Antibody Fv mutations against D-inositol-3-phosphate glycosyltransferase

The target is D-inositol-3-phosphate glycosyltransferase from Sulfuracidifex tepidarius.

Target sequence: MAEIYRASKVFLYTSKLEAFPLPPLEAMASGTAVVSTDNIGIREYGLHRYNCLLDTQHNEINLSRYTLELLNNEDFRLKLVRNGLSTVQKYSWNVIVENWMKMLEEITNDFNKNIRI

Starting antibody Fv, the first reference, with each chain numbered sequentially: VH: DVQLQESGPSLVKPSQTLSLTCSVTGDSITVDYYSWIRKFPGNRLEYMGYVFPGGGASYNPSLKSRISITRDTSKNQYYLDLNSVTTEDTATYYCANGNDGYWGQGTLVTVSA VL: DIVLTQSPATLSVTPGNSVSLSCRASQSIGRGLHWYQQKSHESPRLLIKYAFMSESGIPSRFRGRGRGTRFRLSINSVETEDFGMYFCQQVFNDSWTFGGGTKLEIK

Here is the predicted structure of the unmutated complex.
């Protein structure tokens, strides 16, 4: 168990479209640094270079660079981890759920406007 | 507390390279990203680029053919080189730490014959 | 590129009154917006980061709000030391951009 937590220094999330992605928020709560695609839903709590690294260009090369940056730069990674823990503490569960509901409504409206996954 | 200080020439001739140094104290430049920003006489701010904790750099596309940002981690310094300057490059140049809001005092660089 | 439009360009106010400065982004940037104050002959001073996080030592009369494309900086009961330029900056991605600024001046 302890070795698994050490080996999981970086959480990589590659979804391209989410309403309110819980896995990156759970990773922040667990003290793990986050690299994610900009899947729209992550914008509710994900702040690029504060609590995560966001790939807004949907470029796998950027995801690899961000992951290596965090694996090779412990002090920077721990800064993001600390800010991620602070982020989770500032969001009440009610606020998270309400934002999730609003994002589902937006995605449903966009899908109804001829946007396909 | 992190402190930043710009140094370099205040006057540069057209077509030359503008070279500036930012000296950082109070933290290592490898723990966050560090940037160069300039303010034109009309109060317009423009980011020029920055260096990542891993040492790579990102540049404003409008400058990418003329700009280089490098660093020396042993001196805790990072550098701006702007090639082929014109009078339109006359500005106050700032170094800054991005997310923590620490800025140098700025250095006015005038480009004139 | 993400374009930030600040309005108004100039805002005249009598000390003691409250104001609200606007910054609009050309696309959604979540909460990736900073607010700076810059007085004559000084470096920019970070007031608010990520739309709502006040920096240490910033008076409580400065409040940021907004997300997505519309952001505001409120100054409650403006004091004489508040006059100067105010800039918003997007930090949503690695291509930083600044708004054109709002000049806050005495009426």
């Amino acid at each position: 168990m302890a070795e698994i937590y050490r080996a999981s220094k970086v959480f990589l999330y590659t979804s391209k479209l989410e309403a309110f992605p819980l896995p990156p928020l759970e990773a922040m709560a667990s003290g793990t640094a986050v690299v994610s695609t900009d899947n729209i839903g992550i914008r509710e709590y994900g702040l690029h270079r504060y609590n995560c690294l966001l790939d807004t260009q949907h470029n796998e090369i950027n995801l690899s660079r961000y992951t290596l940056e965090l694996l090779n730069n412990e002090d920077f990674r721990l800064k993001l981890v600390r800010n991620g823990l602070s982020t989770v503490q500032k969001y009440s569960w009610n606020v998270i759920v309400e934002n999730w509901m609003k994002m589902l409504e937006e995605i449903t409206n966009d899908f109804n406007k001829n946007i396909r996954i | 507390d992190v402190q930043l200080q710009e140094s370099g020439p205040s006057l540069v001739k057209p077509s030359q390279t503008l070279s500036l140094t930012c000296s950082v104290t109070g933290d290592s430049i490898t723990v966050d990203y560090y940037s160069w920003i300039r303010k034109f006489p009309g109060n317009r701010l423009e980011y020029m680029g920055y260096v990542f904790p891993g040492g790579g750099a990102s540049y404003n596309p409008s400058l990418k053919s003329r700009i280089s940002i490098t660093r020396d981690t042993s001196k805790n310094q990072y550098y701006l080189d702007l090639n082929s300057v014109t009078t339109e490059d006359t500005a106050t140049y700032y170094c800054a730490n991005g997310n923590d809001g620490y800025w140098g005092q700025g250095t006015l660089v005038t480009v004139s014959a | 590129d993400i374009v930030l439009t600040q309005s108004p360009a100039t805002l005249s106010v009598t000390p003691g009154n409250s104001v609200s400065l606007s910054c609009r982004a050309s696309q959604s940037i979540g909460r990736g917006l900073h607010w700076y104050q810059q007085k004559s002959h000084e470096s920019p001073r970070l007031l608010i980061k990520y739309a709502f996080m006040s920096e240490s030592g910033i008076p409580s009369r400065f409040r940021g709000r907004g997300r997505g494309t519309r952001f505001r900086l409120s100054i409650n009961s403006v004091e004489t030391e508040d006059f100067g330029m105010y800039f918003c900056q997007q930090v949503f991605n690695d291509s930083w951009t600044f708004g054109g600024g709002t000049k806050l001046e005495i009426k």

Structures and binding effects on this page are all computed predictions, not measurements, and whether any of these designs really binds is unknown.

Trial 1. The mutation is heavy-chain P53Q, in CDR-H2, and the calculation is indifferent to it: the variant ranks level with the starting design, which stays the reference. P53 rests against target F76, a helix residue. Q53 keeps that contact and adds a hydrogen bond to target R49. A polar side chain is plausible beside an arginine, but the extra bond brings no predicted gain, perhaps because glutamine is flexible and must be held in place to make it.

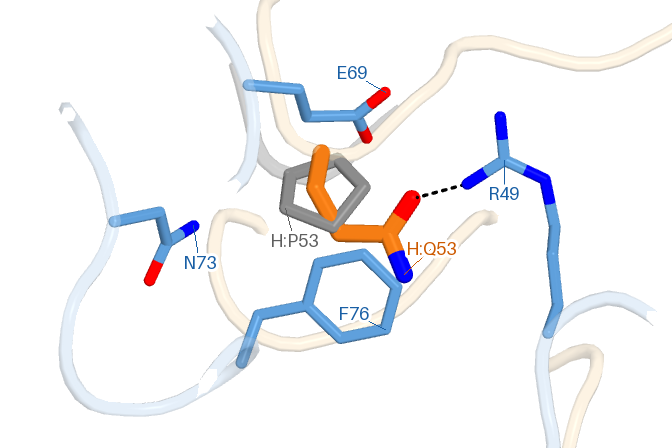
Heavy-chain P53Q, with the old side chain in gray, the new one in orange and target residues R49, E69, N73 and F76 in blue. Dashes in these pictures mark polar contacts in a single prediction; a bond that most other predictions lack is treated as absent in the text.

Trial 2. Light-chain D94N, in CDR-L3, is strongly disfavored by the calculation, and the reference is unchanged. In the reference, D94 forms a salt bridge with target R49 and hydrogen bonds with target H48 and Y66. With N94, the model no longer settles on a reliable placement of the antibody, so there are no new contacts to compare. Asparagine is nearly the same size as aspartate and can still hydrogen-bond, but it has no negative charge. The likely reason for the drop is therefore the lost charge pairing with R49.

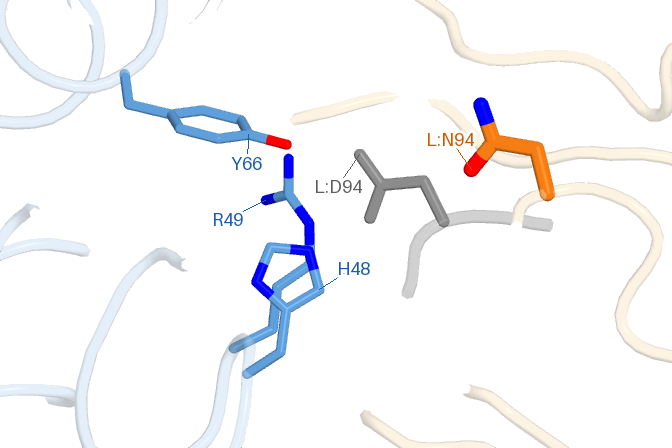
Light-chain D94N laid onto the earlier design's pose, with target residues H48, R49 and Y66.

Trial 3. Light-chain Y50L, in CDR-L2, makes no real difference in the calculation, and the reference stays. Y50 lies against target L47 and target Y50, and its side chain hydrogen-bonds to the backbone of target H48. L50 gives up that bond and sits against target Y45 and L47 instead. Nearby contacts shift too: light-chain M53 leaves target Y50, while heavy-chain N99 now touches it. Leucine is still greasy enough to cover L47, which may be why the loss of the hydrogen bond costs so little.

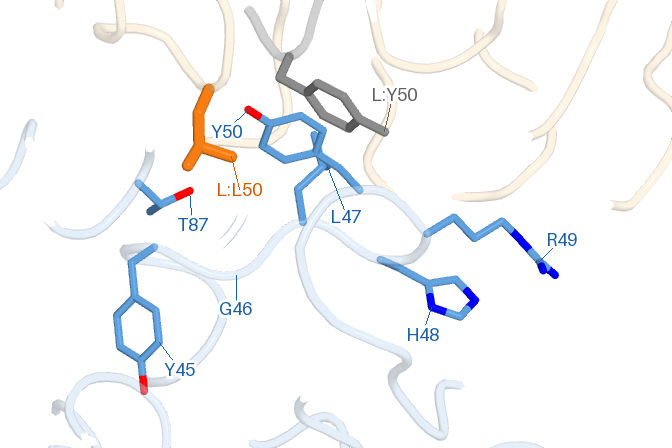
Light-chain Y50L, with target residues Y45, G46, L47, H48, R49, Y50 and T87.

Trial 4. Light-chain Y50F, at the same CDR-L2 position, also comes out even with the reference, which is kept. F50 holds the tyrosine's place against target L47 and Y50 but loses the hydrogen bond to the backbone of target H48. Light-chain D94 also loses its bond to target Y66. Phenylalanine is tyrosine without the hydroxyl, so this is a direct test of that group. Taken with Y50L, the result suggests that the hydrophobic contact counts for more here than the hydroxyl.

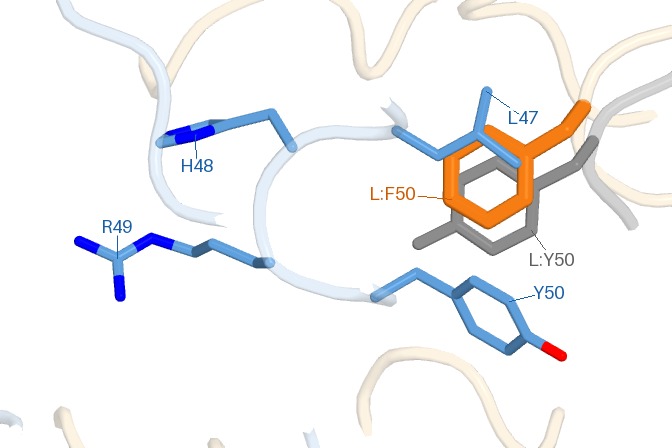
Light-chain Y50F, with target residues L47, H48, R49 and Y50.

Trial 5. Heavy-chain G54T, in CDR-H2, is heavily disfavored by the calculation, and the reference does not change. G54 has only slight contact with target E69 and N73, so little direct binding is at stake. Even so, the variant yields no dependable pose. Threonine brings a branched side chain to a spot where glycine has none, and the added bulk probably does not fit in this loop or against the nearby target surface.

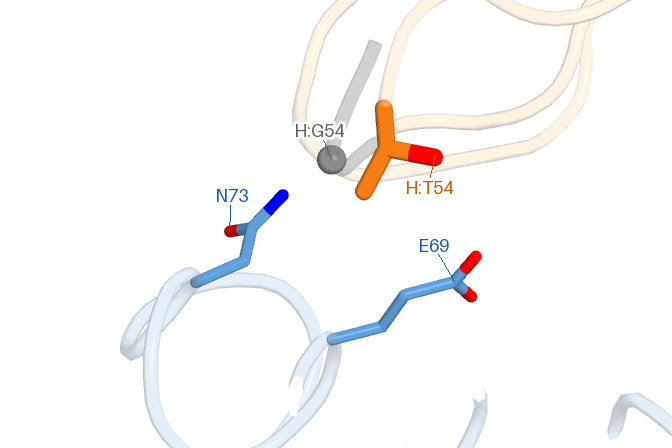
Heavy-chain G54T, with target residues E69 and N73.

Trial 6. Heavy-chain D100A, in CDR-H3, is disfavored by the calculation, so the reference stands. D100 forms a salt bridge with target K79, on a helix. A100 has no lasting contact with the target. Alanine is small and uncharged and cannot pair with a lysine, so the simplest inference is that the lost charge attraction explains the lower ranking. Heavy-chain D32 also pairs with K79 in the reference, but its presence does not rescue the variant.

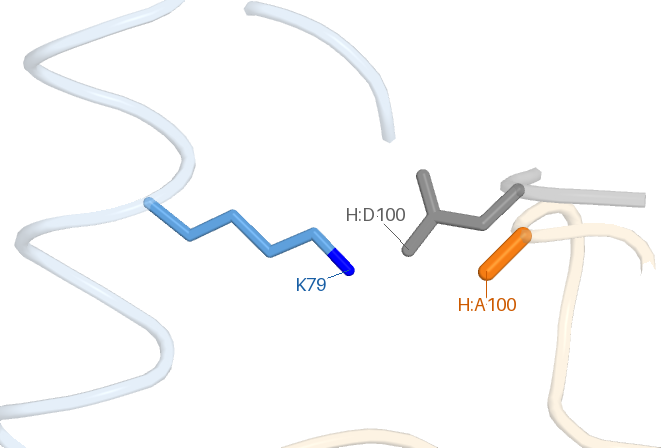
Heavy-chain D100A, with target residue K79.

Trial 7. Light-chain M53W, in CDR-L2, is strongly disfavored by the calculation, and the reference is retained. M53 is in contact with the ring of target Y50. W53 could in principle stack on that ring, yet the model finds no trustworthy pose for the variant. Tryptophan is much bulkier and stiffer than methionine, so crowding is a reasonable guess, though without a pose the contacts cannot confirm it.

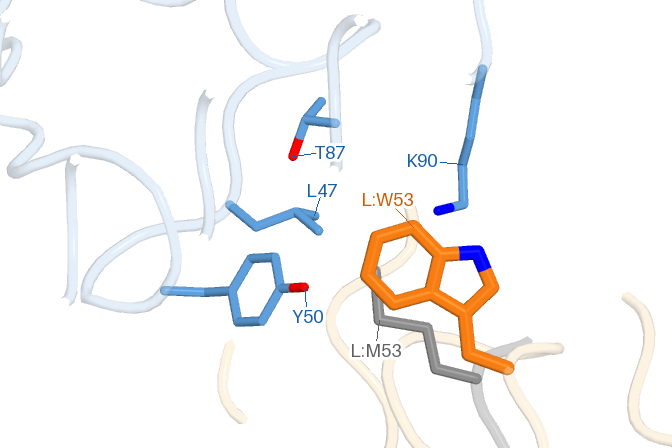
Light-chain M53W, with target residues L47, Y50, T87 and K90.

Trial 8. Heavy-chain P53G, in CDR-H2, is strongly favored by the calculation, and this variant becomes the new reference. P53 rests on target F76, whereas G53 only grazes target N73. The gains appear at its neighbors: heavy-chain Y50 now hydrogen-bonds to target R65 and E69, and heavy-chain F52 moves from target R49 to N73. Glutamine at position 53 changes nothing, so removing the proline ring is not enough by itself. The near absence of a side chain may be what lets the loop settle into this arrangement.

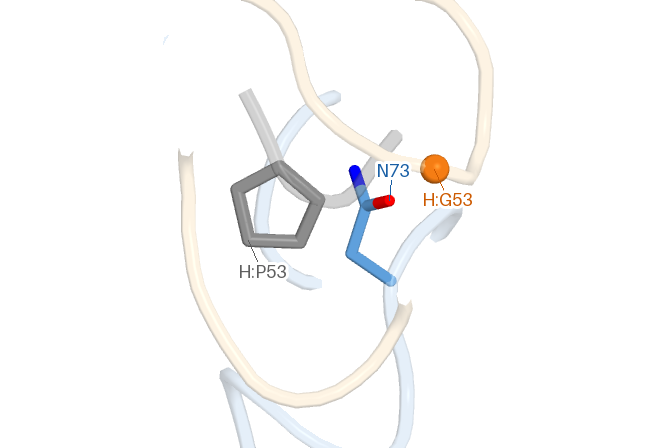
Heavy-chain P53G, with the old binder laid onto the new pose and target residue N73.

Trial 9. Heavy-chain N99R, in CDR-H3, is disfavored by the calculation, and the P53G design remains the reference. The side chain of N99 hydrogen-bonds to the backbone of target R49. R99 makes no steady contact with the target. Asparagine is compact and neutral, while arginine is long and carries the same positive charge as R49, so repulsion between the two is a likely contributor.

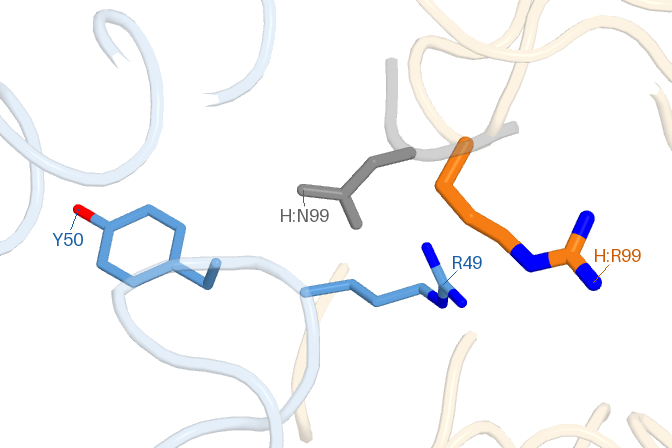
Heavy-chain N99R, with target residues R49 and Y50.

Trial 10. Heavy-chain G54S, in CDR-H2, is disfavored by the calculation, leaving the reference as it was. In the current reference the backbone of G54 hydrogen-bonds to target N73, and S54 keeps that bond. The losses are at other residues: heavy-chain Y33 comes away from target F76, and heavy-chain Y50 loses its hydrogen bond to target E69. Serine is small, but it is still larger than glycine, and even that much bulk may be enough to disturb the loop.

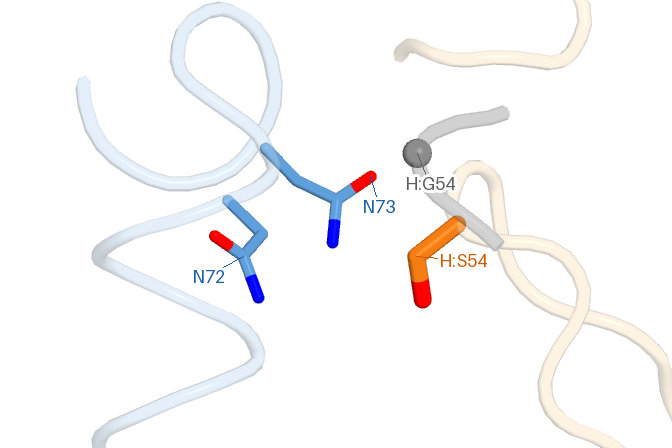
Heavy-chain G54S, with target residues N72 and N73.

Trial 11. Heavy-chain G54D, at the same position, is likewise disfavored by the calculation, and the reference is kept. D54 loses the backbone hydrogen bond to target N73 and only brushes N72 and N73. As with serine, heavy-chain Y33 loses target F76 and heavy-chain Y50 loses its bond to target E69. Threonine, serine and aspartate differ in shape and charge, but each adds a side chain, so size is the reason that fits all three.

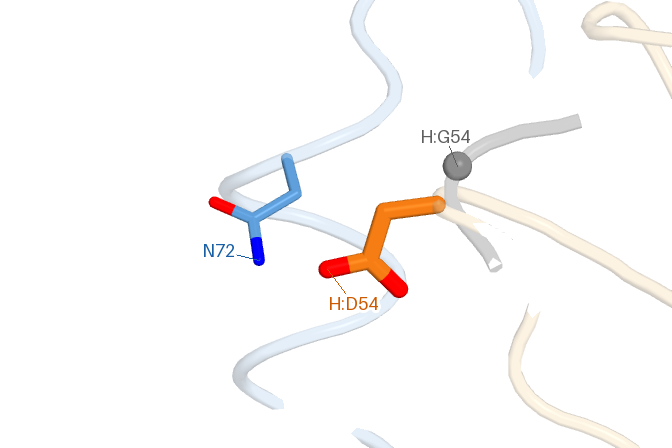
Heavy-chain G54D, with the old binder laid onto the new pose and target residue N72.

Trial 12. Light-chain W96L, in CDR-L3, is favored by the calculation, and it is carried forward as the new reference on top of P53G. Both W96 and L96 lie against target R49, so the direct contact survives. Heavy-chain T30 now reaches the target, touching D75 and forming backbone hydrogen bonds with N73 and F76. In exchange, heavy-chain Y33 leaves F76 and heavy-chain Y50 loses its bonds to R49 and R65. The smaller leucine may let the antibody shift slightly, but the contacts do not prove this.

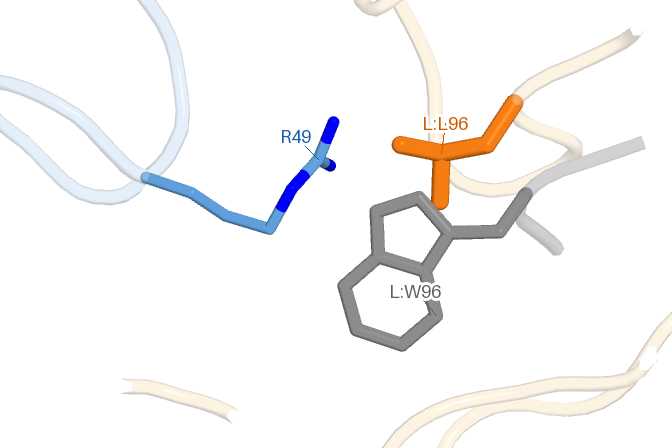
Light-chain W96L, with target residue R49.

Trial 13. Heavy-chain G56R, in CDR-H2, is disfavored by the calculation, and the reference holds. G56 has only marginal contact with target E69. R56 does much more on paper, forming a hydrogen bond with target N62 and lying along target R65. However, R65 is also positively charged, and this repulsion may outweigh the new contacts. A longer contact list is not the same as a better predicted binder.

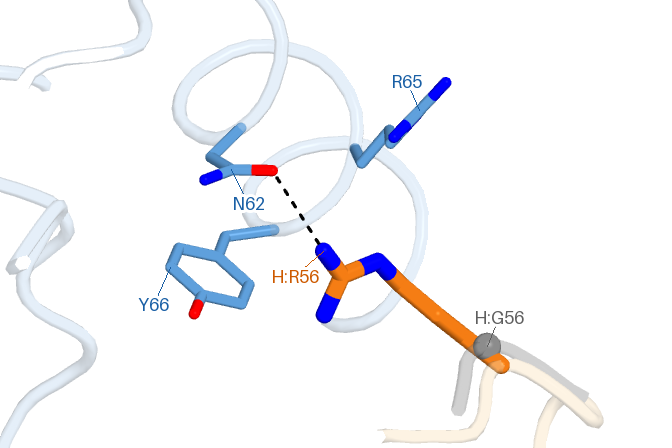
Heavy-chain G56R, with target residues N62, R65 and Y66.

Trial 14. Heavy-chain G55K, in CDR-H2, is strongly disfavored by the calculation, and the reference stays in place. G55 lies near target E69 with little contact. An acidic neighbor might seem to invite a lysine, but K55 finds no stable partner, and heavy-chain G53 loses its backbone hydrogen bond to E69. Light-chain M53 does gain contact with target Y50. The long side chain probably upsets the glycine-rich loop, although the contacts alone do not explain so large a drop.

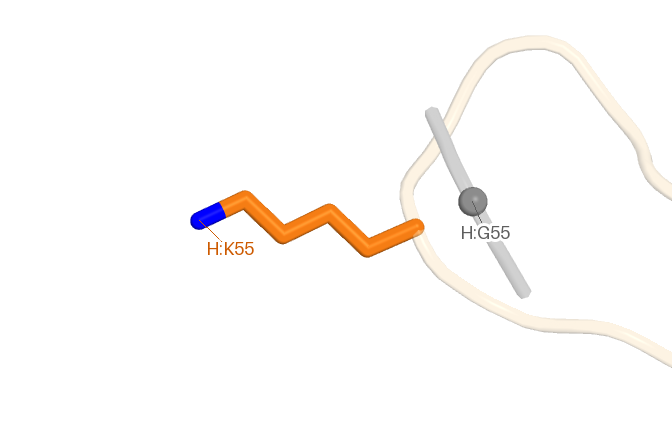
Heavy-chain G55K, with the old binder laid onto the new pose and no target residue close enough to be drawn.

Trial 15. Heavy-chain D32Y, in CDR-H1, is strongly disfavored by the calculation, and the reference is unchanged. D32 forms a salt bridge with target K79. Y32 still touches K79, but without a charge to pair with it. Heavy-chain T30 also loses its contacts with target D75 and F76, and heavy-chain N99 loses its bond to the backbone of target R49. Swapping an acid for a neutral ring opposite a lysine plausibly starts the decline.

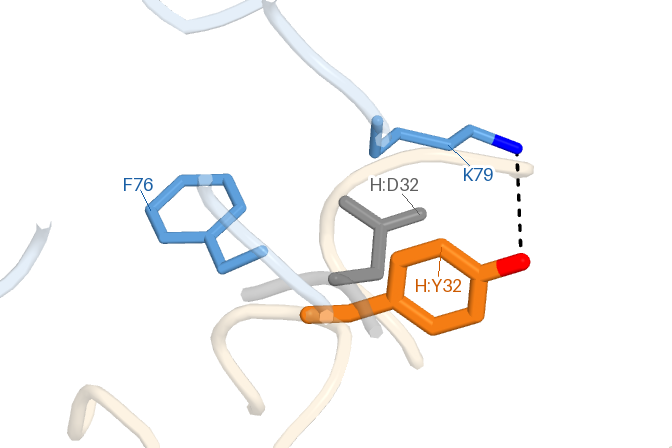
Heavy-chain D32Y, with target residues F76 and K79.

The best design overall carries heavy-chain P53G / light-chain W96L, and the calculation strongly favors it over the starting antibody.

Final antibody Fv: VH: DVQLQESGPSLVKPSQTLSLTCSVTGDSITVDYYSWIRKFPGNRLEYMGYVFGGGGASYNPSLKSRISITRDTSKNQYYLDLNSVTTEDTATYYCANGNDGYWGQGTLVTVSA VL: DIVLTQSPATLSVTPGNSVSLSCRASQSIGRGLHWYQQKSHESPRLLIKYAFMSESGIPSRFRGRGRGTRFRLSINSVETEDFGMYFCQQVFNDSLTFGGGTKLEIK

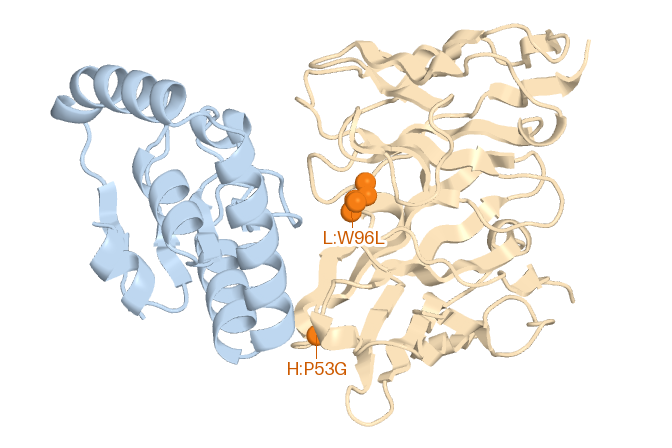
The whole final complex, with the target in pale blue, the binder in pale orange and the side chains that differ from the start as orange spheres.

What this target wants from a binder, as far as the predictions go, is negative charge in a few fixed places. Target K79 favors acids at heavy-chain positions 32 and 100; tyrosine at the first and alanine at the second both rank lower. Target R49 favors an acid at light-chain position 94, where even the closely matched asparagine fails. Heavy-chain position 99 favors a compact polar side chain that can reach the backbone of R49, and the one arginine tried there is disfavored.

The CDR-H2 loop favors glycine. At position 53, glycine ranks well above proline, while glutamine only equals proline. At position 54, threonine, serine and aspartate all lose ground. Arginine at 56 and lysine at 55 do too, though each of those positions was tested only once. The predictions therefore advise against filling this loop with side chains, even where an acidic target residue lies nearby.

On the light chain, position 50 needs a hydrophobic side chain more than a hydroxyl, since tyrosine, phenylalanine and leucine rank alike. Position 53 tolerates methionine but not tryptophan, and position 96 favors leucine over tryptophan. The things to avoid are extra positive charge near target R49 and R65, loss of the acids facing K79 and R49, and added bulk in CDR-H2.